The target is an antibiotic biosynthesis monooxygenase from Labrenzia sp. OB1, and the sequence used may be just one domain of it. The binding site spans helices, strands and loops, with a largely nonpolar surface bordered by acidic side chains. The effects on binding described here were predictions, made by evaluating modelled interfaces, so neither the structures nor the outcomes were measured.

Target sequence: MPSSLFIFAEIKPKPEHFKDAQKAIIGILDQTRAESGCRSFKLFEAPDQDTLYLFEEWQDQDALDQHHAQPYTSAVFKAYEGWLAQPPHILPLHGVK

Starting design, an 85-residue minibinder: MKIKFKTEEELFKFILKVYEEYKKGNEEYAAKFVSLGHYYFLINLANDLLEKGIENYEELKKFAEERIKRSPAFKKIMLEMLVKR

The predicted pose of the binder on its target:
Amino acid sequence: MPSSLFIFAEIKPKPEHFKDAQKAIIGILDQTRAESGCRSFKLFEAPDQDTLYLFEEWQDQDALDQHHAQPYTSAVFKAYEGWLAQPPHILPLHGVK
Amino acid sequence: MKIKFKTEEELFKFILKVYEEYKKGNEEYAAKFVSLGHYYFLINLANDLLEKGIENYEELKKFAEERIKRSPAFKKIMLEMLVKR
Repeated sequence: MPSSLFIFAEIKPKPEHFKDAQKAIIGILDQTRAESGCRSFKLFEAPDQDTLYLFEEWQDQDALDQHHAQPYTSAVFKAYEGWLAQPPHILPLHGVK
Repeated sequence: MKIKFKTEEELFKFILKVYEEYKKGNEEYAAKFVSLGHYYFLINLANDLLEKGIENYEELKKFAEERIKRSPAFKKIMLEMLVKR
């Protein structure tokens, strides 16, 4: 069986938009987790609330593409254009075993 | 939205550039040219190309054309980066 596609994302909102950025992802958690190709989708925050971390597990690349094509996902990306201090750091990963 | 491409060939050449930069460790190269959503897509596409061992434009073109035929989601995202006709 092919391994899952794992993604780690580091998201640094502008300070005045940290809660906006957090709420936008919270608002799509249920829909995202219900996608048939989503194996995991978890949001974390740094203790000092300056950074959001997203850990994602997708069945394969097509599952991720389907997620990115969803209107609710596109809306988050569009909103984030004005809210982020820098581009997200996005790290595609493999499982080691 | 930042840049839109007039043709599939222009888009594929841009993707090749993003991929070449990704291999050099310049993983955020696309961020200044495209929307955030397309930036995410291109990082993952570059990684997929690396895993598939794509080495040149002709291999990239074949890979992309085949994916466009098989995946409506991939096609939709690619079309978003093209100028509407």

In the starting model, the binder's third helix supplied most of the contacts. Its L36, Y39, Y40 and I43 lay against a patch that included target F77, Y80, L84, P87, P88, I90 and P92, and its E51 reached target H94. The fourth and fifth helices met the target helix bearing D62 and D65. Every substitution below was made in the binder, and each mutant was compared with the baseline, the best design up to that point.

## Mutant 1: Y39M and N44W

The calculation disfavored Y39M with N44W, both in the third helix. Binder Y39 had rested on target P87, P88 and I90 and formed a hydrogen bond with the P88 backbone. Methionine lost that bond and only brushed the two prolines. Binder N44 had touched only target L64, whereas tryptophan also reached L5, I7 and P92. Other contacts shifted too, with binder A31 leaving target P87 and binder I43 leaving target P92. The extra nonpolar contact may have failed to repay the loss of the tyrosine, or the tryptophan may itself have crowded the interface. The starting design remained the baseline.

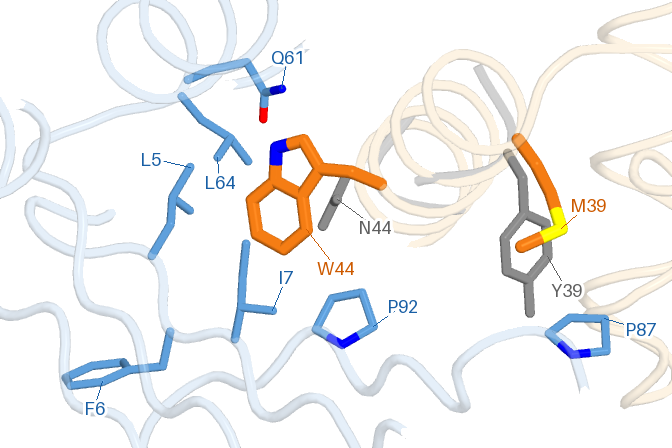
Y39M and N44W near target L5, I7, L64, P87 and P92, with old side chains in gray, new ones in orange and target residues in blue. The close-ups each come from a single predicted structure, whose polar contacts are dashed; only those that persist from model to model count as bonds in the text.

## Mutant 2: Y40H

Y40H scored about level with the baseline and was not kept. In the third helix, the tyrosine had packed against target H68, F77 and I90. The smaller histidine ring held on to F77 and I90 but lost H68, which suggested that this last contact added little.

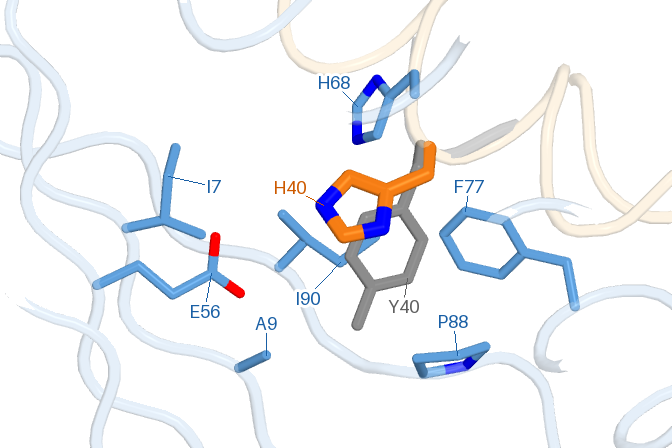
Y40H with target H68, F77, P88 and I90.

## Mutant 3: N44D and E51H

N44D together with E51H scored below the baseline. Aspartate at 44 still lay against target L64, placing a charge beside a nonpolar side chain, where shedding water is costly. Farther along the third helix, histidine at 51 stayed in contact with target H94 but lost the glutamate's hydrogen bond to it. Binder N47 picked up a hydrogen bond to that histidine instead. Either substitution could have caused the decline, and both were discarded.

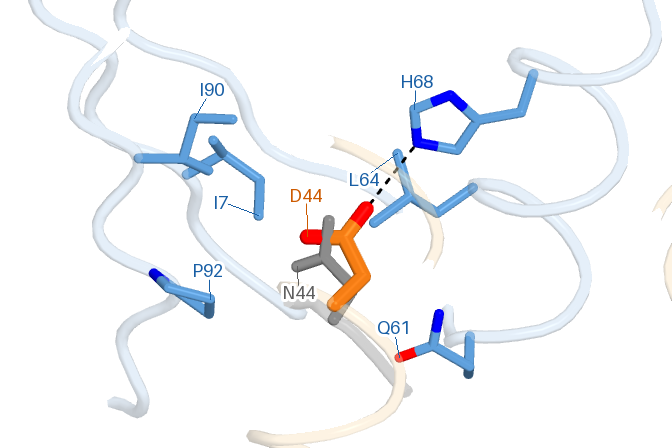
N44D with target I7, Q61, L64 and I90.

## Mutant 4: R67L

R67L was disfavored by the calculation. The arginine, in the fourth helix, had formed a salt bridge with target D65, while leucine made no lasting contact with the target. Because this substitution came alone, it was good evidence for the value of the arginine, probably as a long, positively charged partner for the acidic helix. R67 stayed.

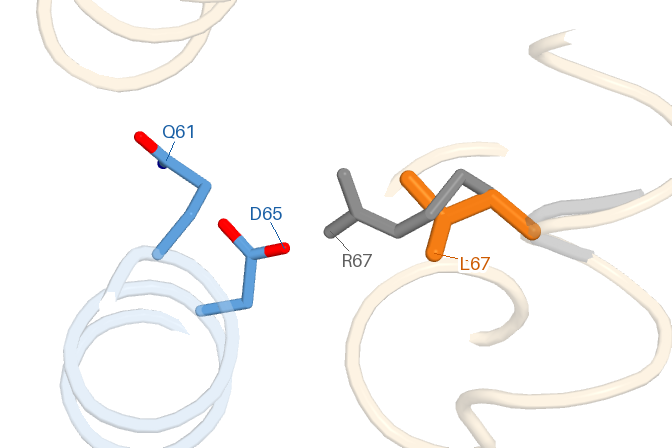
R67L with target Q61 and D65.

## Mutant 5: Y39R and A73V

Combining Y39R with A73V gave a mutant that scored far below the baseline. No reliable bound arrangement emerged, so the new contacts could not be read. Binder Y39 had covered target P87, P88 and I90, an uncharged surface that may suit arginine poorly. Binder A73, in the fifth helix, had sat against target D65 and Q66, where a branched valine might not fit. Both explanations were conjecture, and neither substitution was kept.

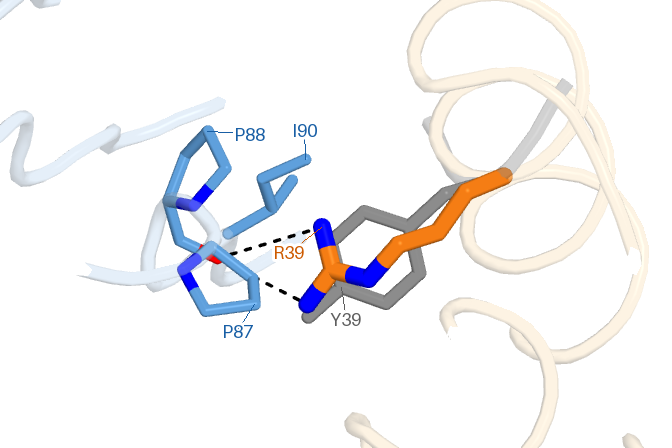
Y39R with target P87, P88 and I90.

## Mutant 6: E28L and E51D

The calculation was essentially indifferent to E28L with E51D. Binder E28, in a loop, had only grazed target P87, P88 and H89, and leucine merely grazed the prolines. Aspartate at 51 preserved the hydrogen bond to target H94, despite its shorter reach and reduced packing. A few contacts in the main patch were exchanged for others. The result suggested that either acidic residue could serve at 51, and the baseline did not change.

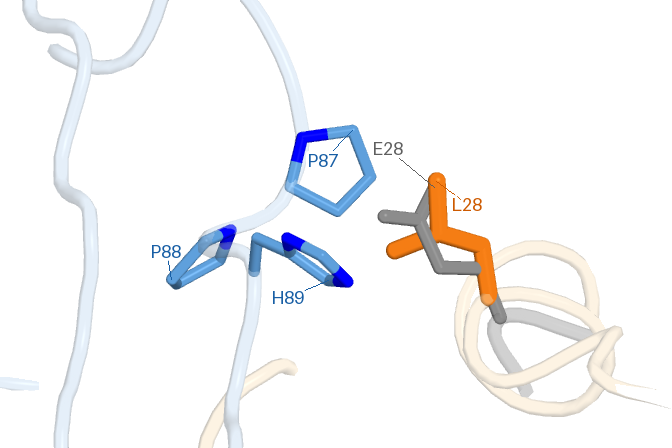
E28L with target P87, P88 and H89.

## Mutant 7: D48E

D48E scored much the same as the baseline. The extra methylene let this third-helix side chain rest against target Q61, which the aspartate had scarcely reached. Binder I77 also gained a contact with target H68. Touching a polar residue at the rim, without a new hydrogen bond, apparently offered little, and D48 was retained.

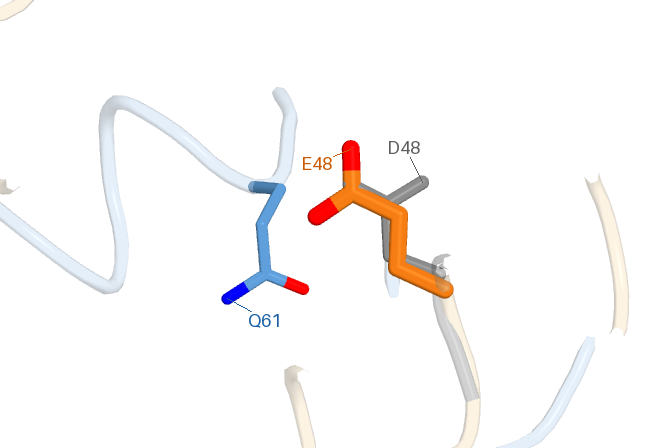
D48E with target Q61.

## Mutant 8: I3K and E28K

I3K paired with E28K was neither favored nor disfavored. Position 3, in a loop near the binder's N-terminus, made no stable target contact with either side chain. Lysine at 28 engaged more closely than glutamate had, packing on target P87 and H89 and donating a hydrogen bond to the P87 backbone. An exposed hydrogen bond competes with water, which may explain the lack of a predicted gain. The pair was not carried forward.

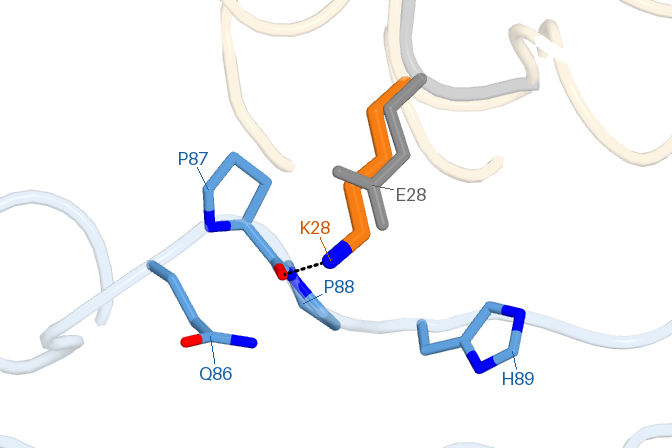
E28K with target Q86, P87, P88 and H89.

## Mutant 9: K62E

With K62E, the mutant scored on a par with the baseline. Neither lysine nor glutamate at this fourth-helix position made a persistent contact with the target. The charge reversal was probably too far from the interface to matter, and the starting design remained the baseline.

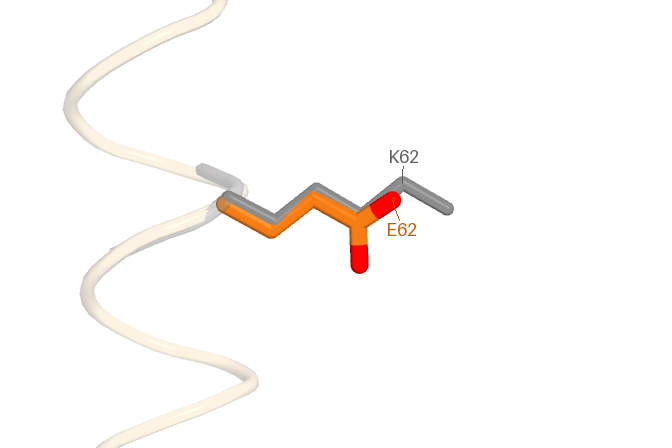
K62E, with no target residue close enough to be drawn.

## Mutant 10: L36I

L36I was favored by the calculation. At the start of the third helix, leucine had packed among target F77, Y80, L84 and P88, with a backbone hydrogen bond to target E81. Isoleucine preserved all of this and added packing against E81. The two side chains are the same size, but isoleucine branches closer to the backbone, so the gain probably came from a better match in shape. This mutant became the baseline.

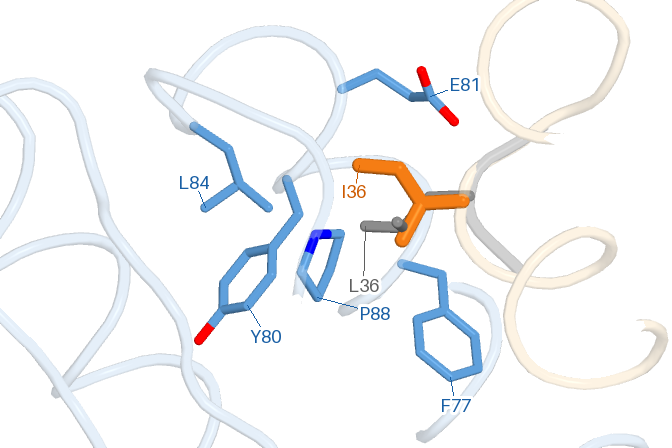
L36I with target F77, Y80, E81, L84 and P88.

## Mutant 11: E27D and I43M

E27D with I43M scored below the new baseline. Loop position 27 only skimmed the target around H89, before and after. In the third helix, I43 had packed on target I90 and P92, and methionine made only slight contact with them. Binder Y39 also lost target P87, and hydrogen bonds from binder S71 to target D62 and from binder K76 to the target A69 backbone disappeared. Replacing a compact, branched side chain with a flexible one was the likelier cause, though it was not tested alone. Both substitutions were dropped.

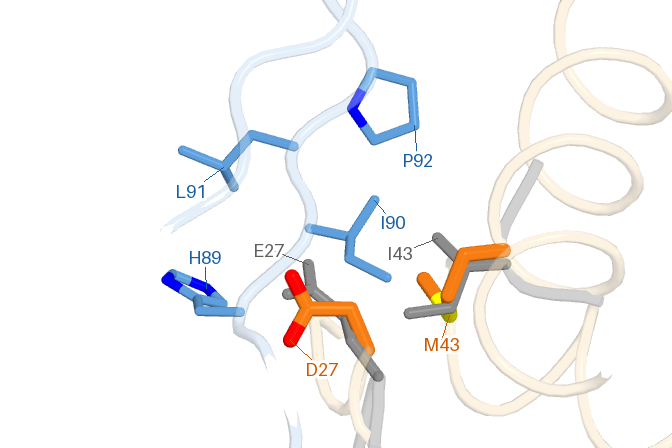
I43M and E27D with target H89, I90, L91 and P92.

## Mutant 12: Y39H and R67A

The calculation disfavored the combination of Y39H and R67A. Histidine at 39 made only glancing contact with target P88 and I90 and lacked the tyrosine's hydrogen bond to the P88 backbone. Alanine at 67 gave up both the salt bridge with target D65 and packing on target Q61. New peripheral contacts, from binder E27 to target H89 and binder D48 to target Q61, evidently did not compensate. Since removing the arginine had already been unfavorable alone, the histidine's share was uncertain. The baseline stood.

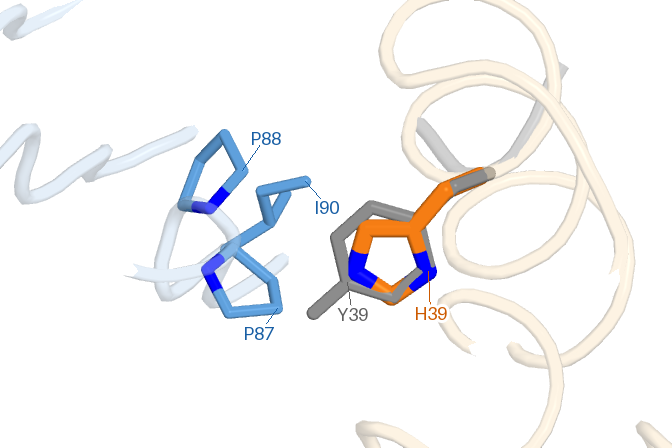
Y39H with target P87, P88 and I90.

## Mutant 13: I36L and E51K

Restoring leucine with I36L while adding E51K scored below the baseline. Position 36 lost its packing against target E81, undoing the earlier gain. Lysine at 51 lost both the hydrogen bond and the packing with target H94 and only brushed target L5. The lysine may have added to the cost, but the reversion alone could have explained a decline. I36 and E51 were retained.

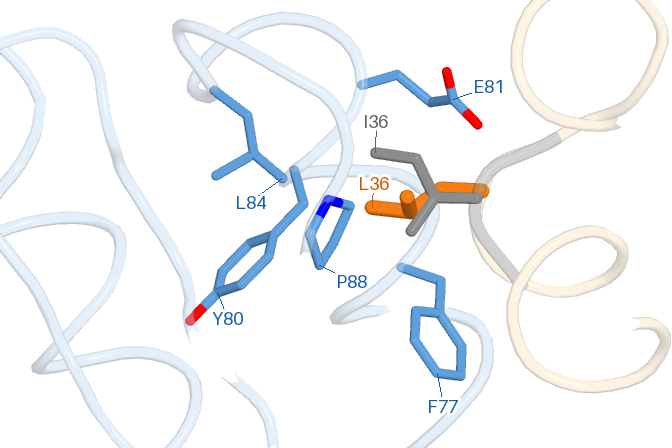
I36L with target F77, Y80, E81, L84 and P88.

## Mutant 14: A31E and S35E

A31E with S35E was strongly disfavored. In the second helix, glutamate at 31 still contacted target P87, but now put a larger, charged group where a methyl had been. Loop position 35 remained in marginal contact with target E81, bringing like charges near each other. Three contacts in the main patch were lost: binder I36 with target F77, binder Y39 with target P87, and binder I43 with target I90. Crowding, repulsion or both may have displaced the third helix, and the pair was rejected.

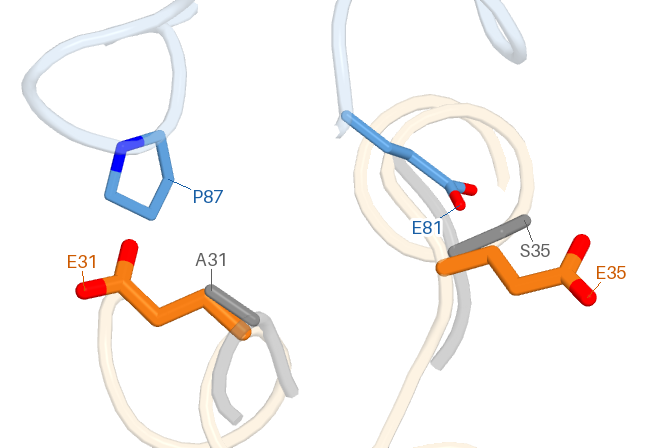
A31E and S35E with target E81 and P87.

## Mutant 15: D48E

D48E, this time in the design carrying I36, scored about even with the baseline. As before, glutamate turned a marginal contact with target Q61 into packing. The repeat supported the view that this rim contact was worth little, and the substitution was not kept.

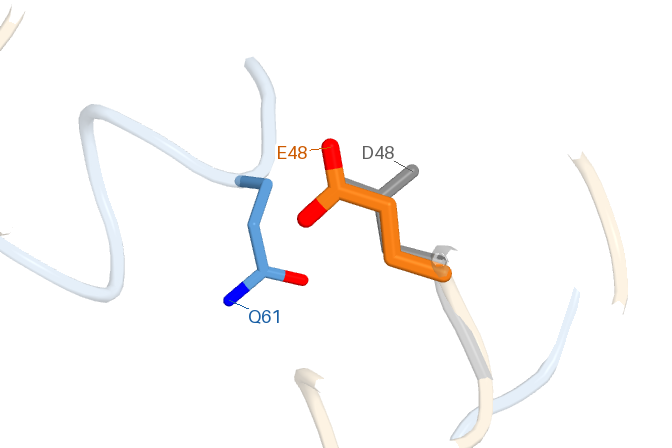
D48E with target Q61.

## Mutant 16: Y40W and K76L

Y40W together with K76L scored above the baseline. In the baseline model, binder Y40 packed on target I7, L64, H68, F77 and I90 and formed a hydrogen bond with target E56. Tryptophan kept H68, F77 and I90, gave up the others, and reached target A9, I11 and P88. Its larger ring plausibly filled this nonpolar hollow more fully.

In the fifth helix, leucine at 76 lost the lysine's hydrogen bond to the target A69 backbone and hardly touched that residue. Binder R67 and R70 both gained salt bridges with target D62, while binder S71 lost its hydrogen bond to it. The tryptophan was an appealing explanation, but neither substitution was tested alone. Both joined I36 in the new baseline.

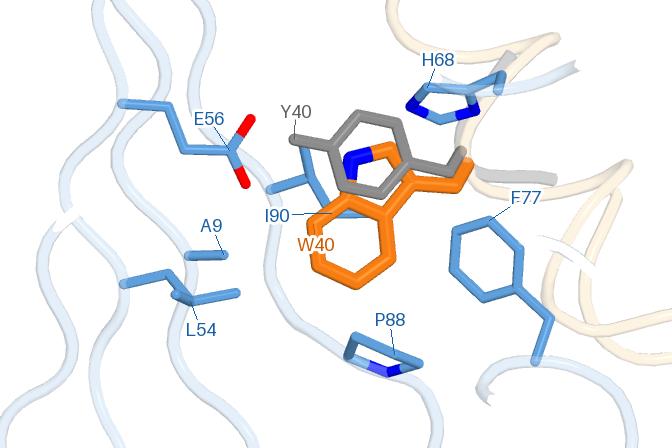
Y40W with target A9, E56, H68, F77, P88 and I90.

## Mutant 17: S35F and Y39W

The mutant carrying S35F and Y39W scored far below the baseline. Phenylalanine at 35 packed against target E81, which serine had only grazed. Tryptophan at 39 kept a hydrogen bond to the target P88 backbone and contact with target I90, but no longer packed on the two prolines. The lost packing, or a bulky ring pressed against a charged residue, may have contributed, although these contacts did not fully explain so large a drop. Neither substitution was adopted.

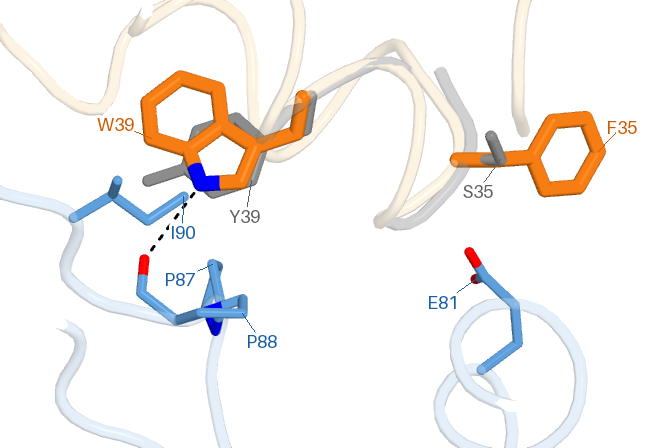
Y39W and S35F with target E81, P87, P88 and I90.

## Mutant 18: S35G and G37Y

S35G with G37Y scored no differently, in practice, from the baseline. Glycine at 35, like serine, made little contact with target E81. In the third helix, G37 had barely reached target H68 and F77, whereas tyrosine packed on both and on target S74, and formed a hydrogen bond with the H68 backbone. The contacts did not explain why this brought no predicted benefit. The baseline was left unchanged.

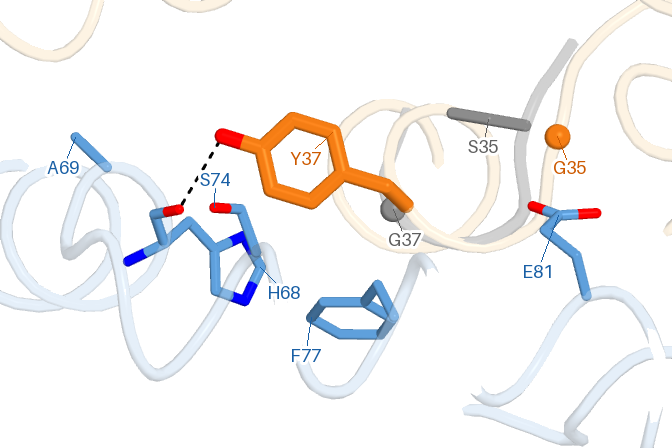
G37Y and S35G with target H68, S74, F77 and E81.

## The resulting design

The best design overall was mutant 16, which carried L36I, Y40W and K76L. It scored above the starting design, and its interface was modelled with confidence.

Final sequence: MKIKFKTEEELFKFILKVYEEYKKGNEEYAAKFVSIGHYWFLINLANDLLEKGIENYEELKKFAEERIKRSPAFKLIMLEMLVKR

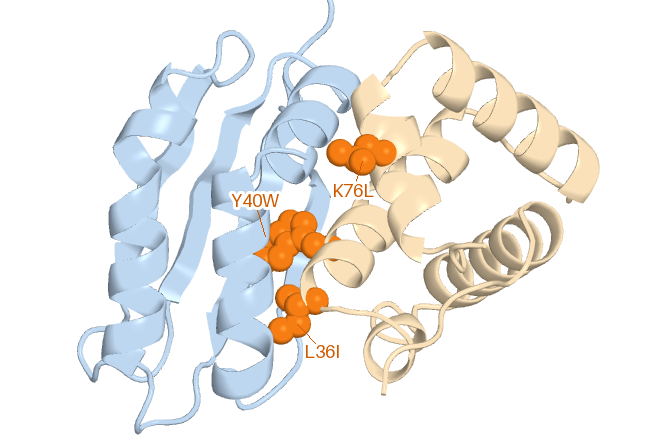
The whole final complex, with the target in pale blue, the binder in pale orange and the side chains that differ from the start as orange spheres.

## What this target wants from a binder

The predictions favored a helix presenting well-fitted nonpolar side chains to the target's main patch. Isoleucine at binder position 36, against target F77, Y80, E81, L84 and P88, was the only improvement isolated by a single substitution. Position 40 accepted several aromatic rings, and the best design had tryptophan reaching target A9 and I11, though its benefit was not separated from that of K76L. Tyrosine at 39 combined packing on target P87, P88 and I90 with a backbone hydrogen bond. Every mutant replacing it scored lower, but each also carried a second substitution. Isoleucine at 43 appeared to suit target I90 and P92.

Around that core, the predictions favored arginine at binder position 67, facing target D62 and D65, with binder R70 also pairing with D62 in the final model. They were consistent with an acidic residue at 51 for target H94, a neutral one at 44, and small residues at 31, 35 and 73, although this evidence came from paired substitutions.

The changes to avoid, according to the calculation, were removing R67 and, less certainly, replacing Y39 or adding charge or bulk at 31 and 35. Extra contacts from positions 28, 37 and 48 brought no predicted gain, so how a side chain fitted seemed to matter more than how much of the target it touched.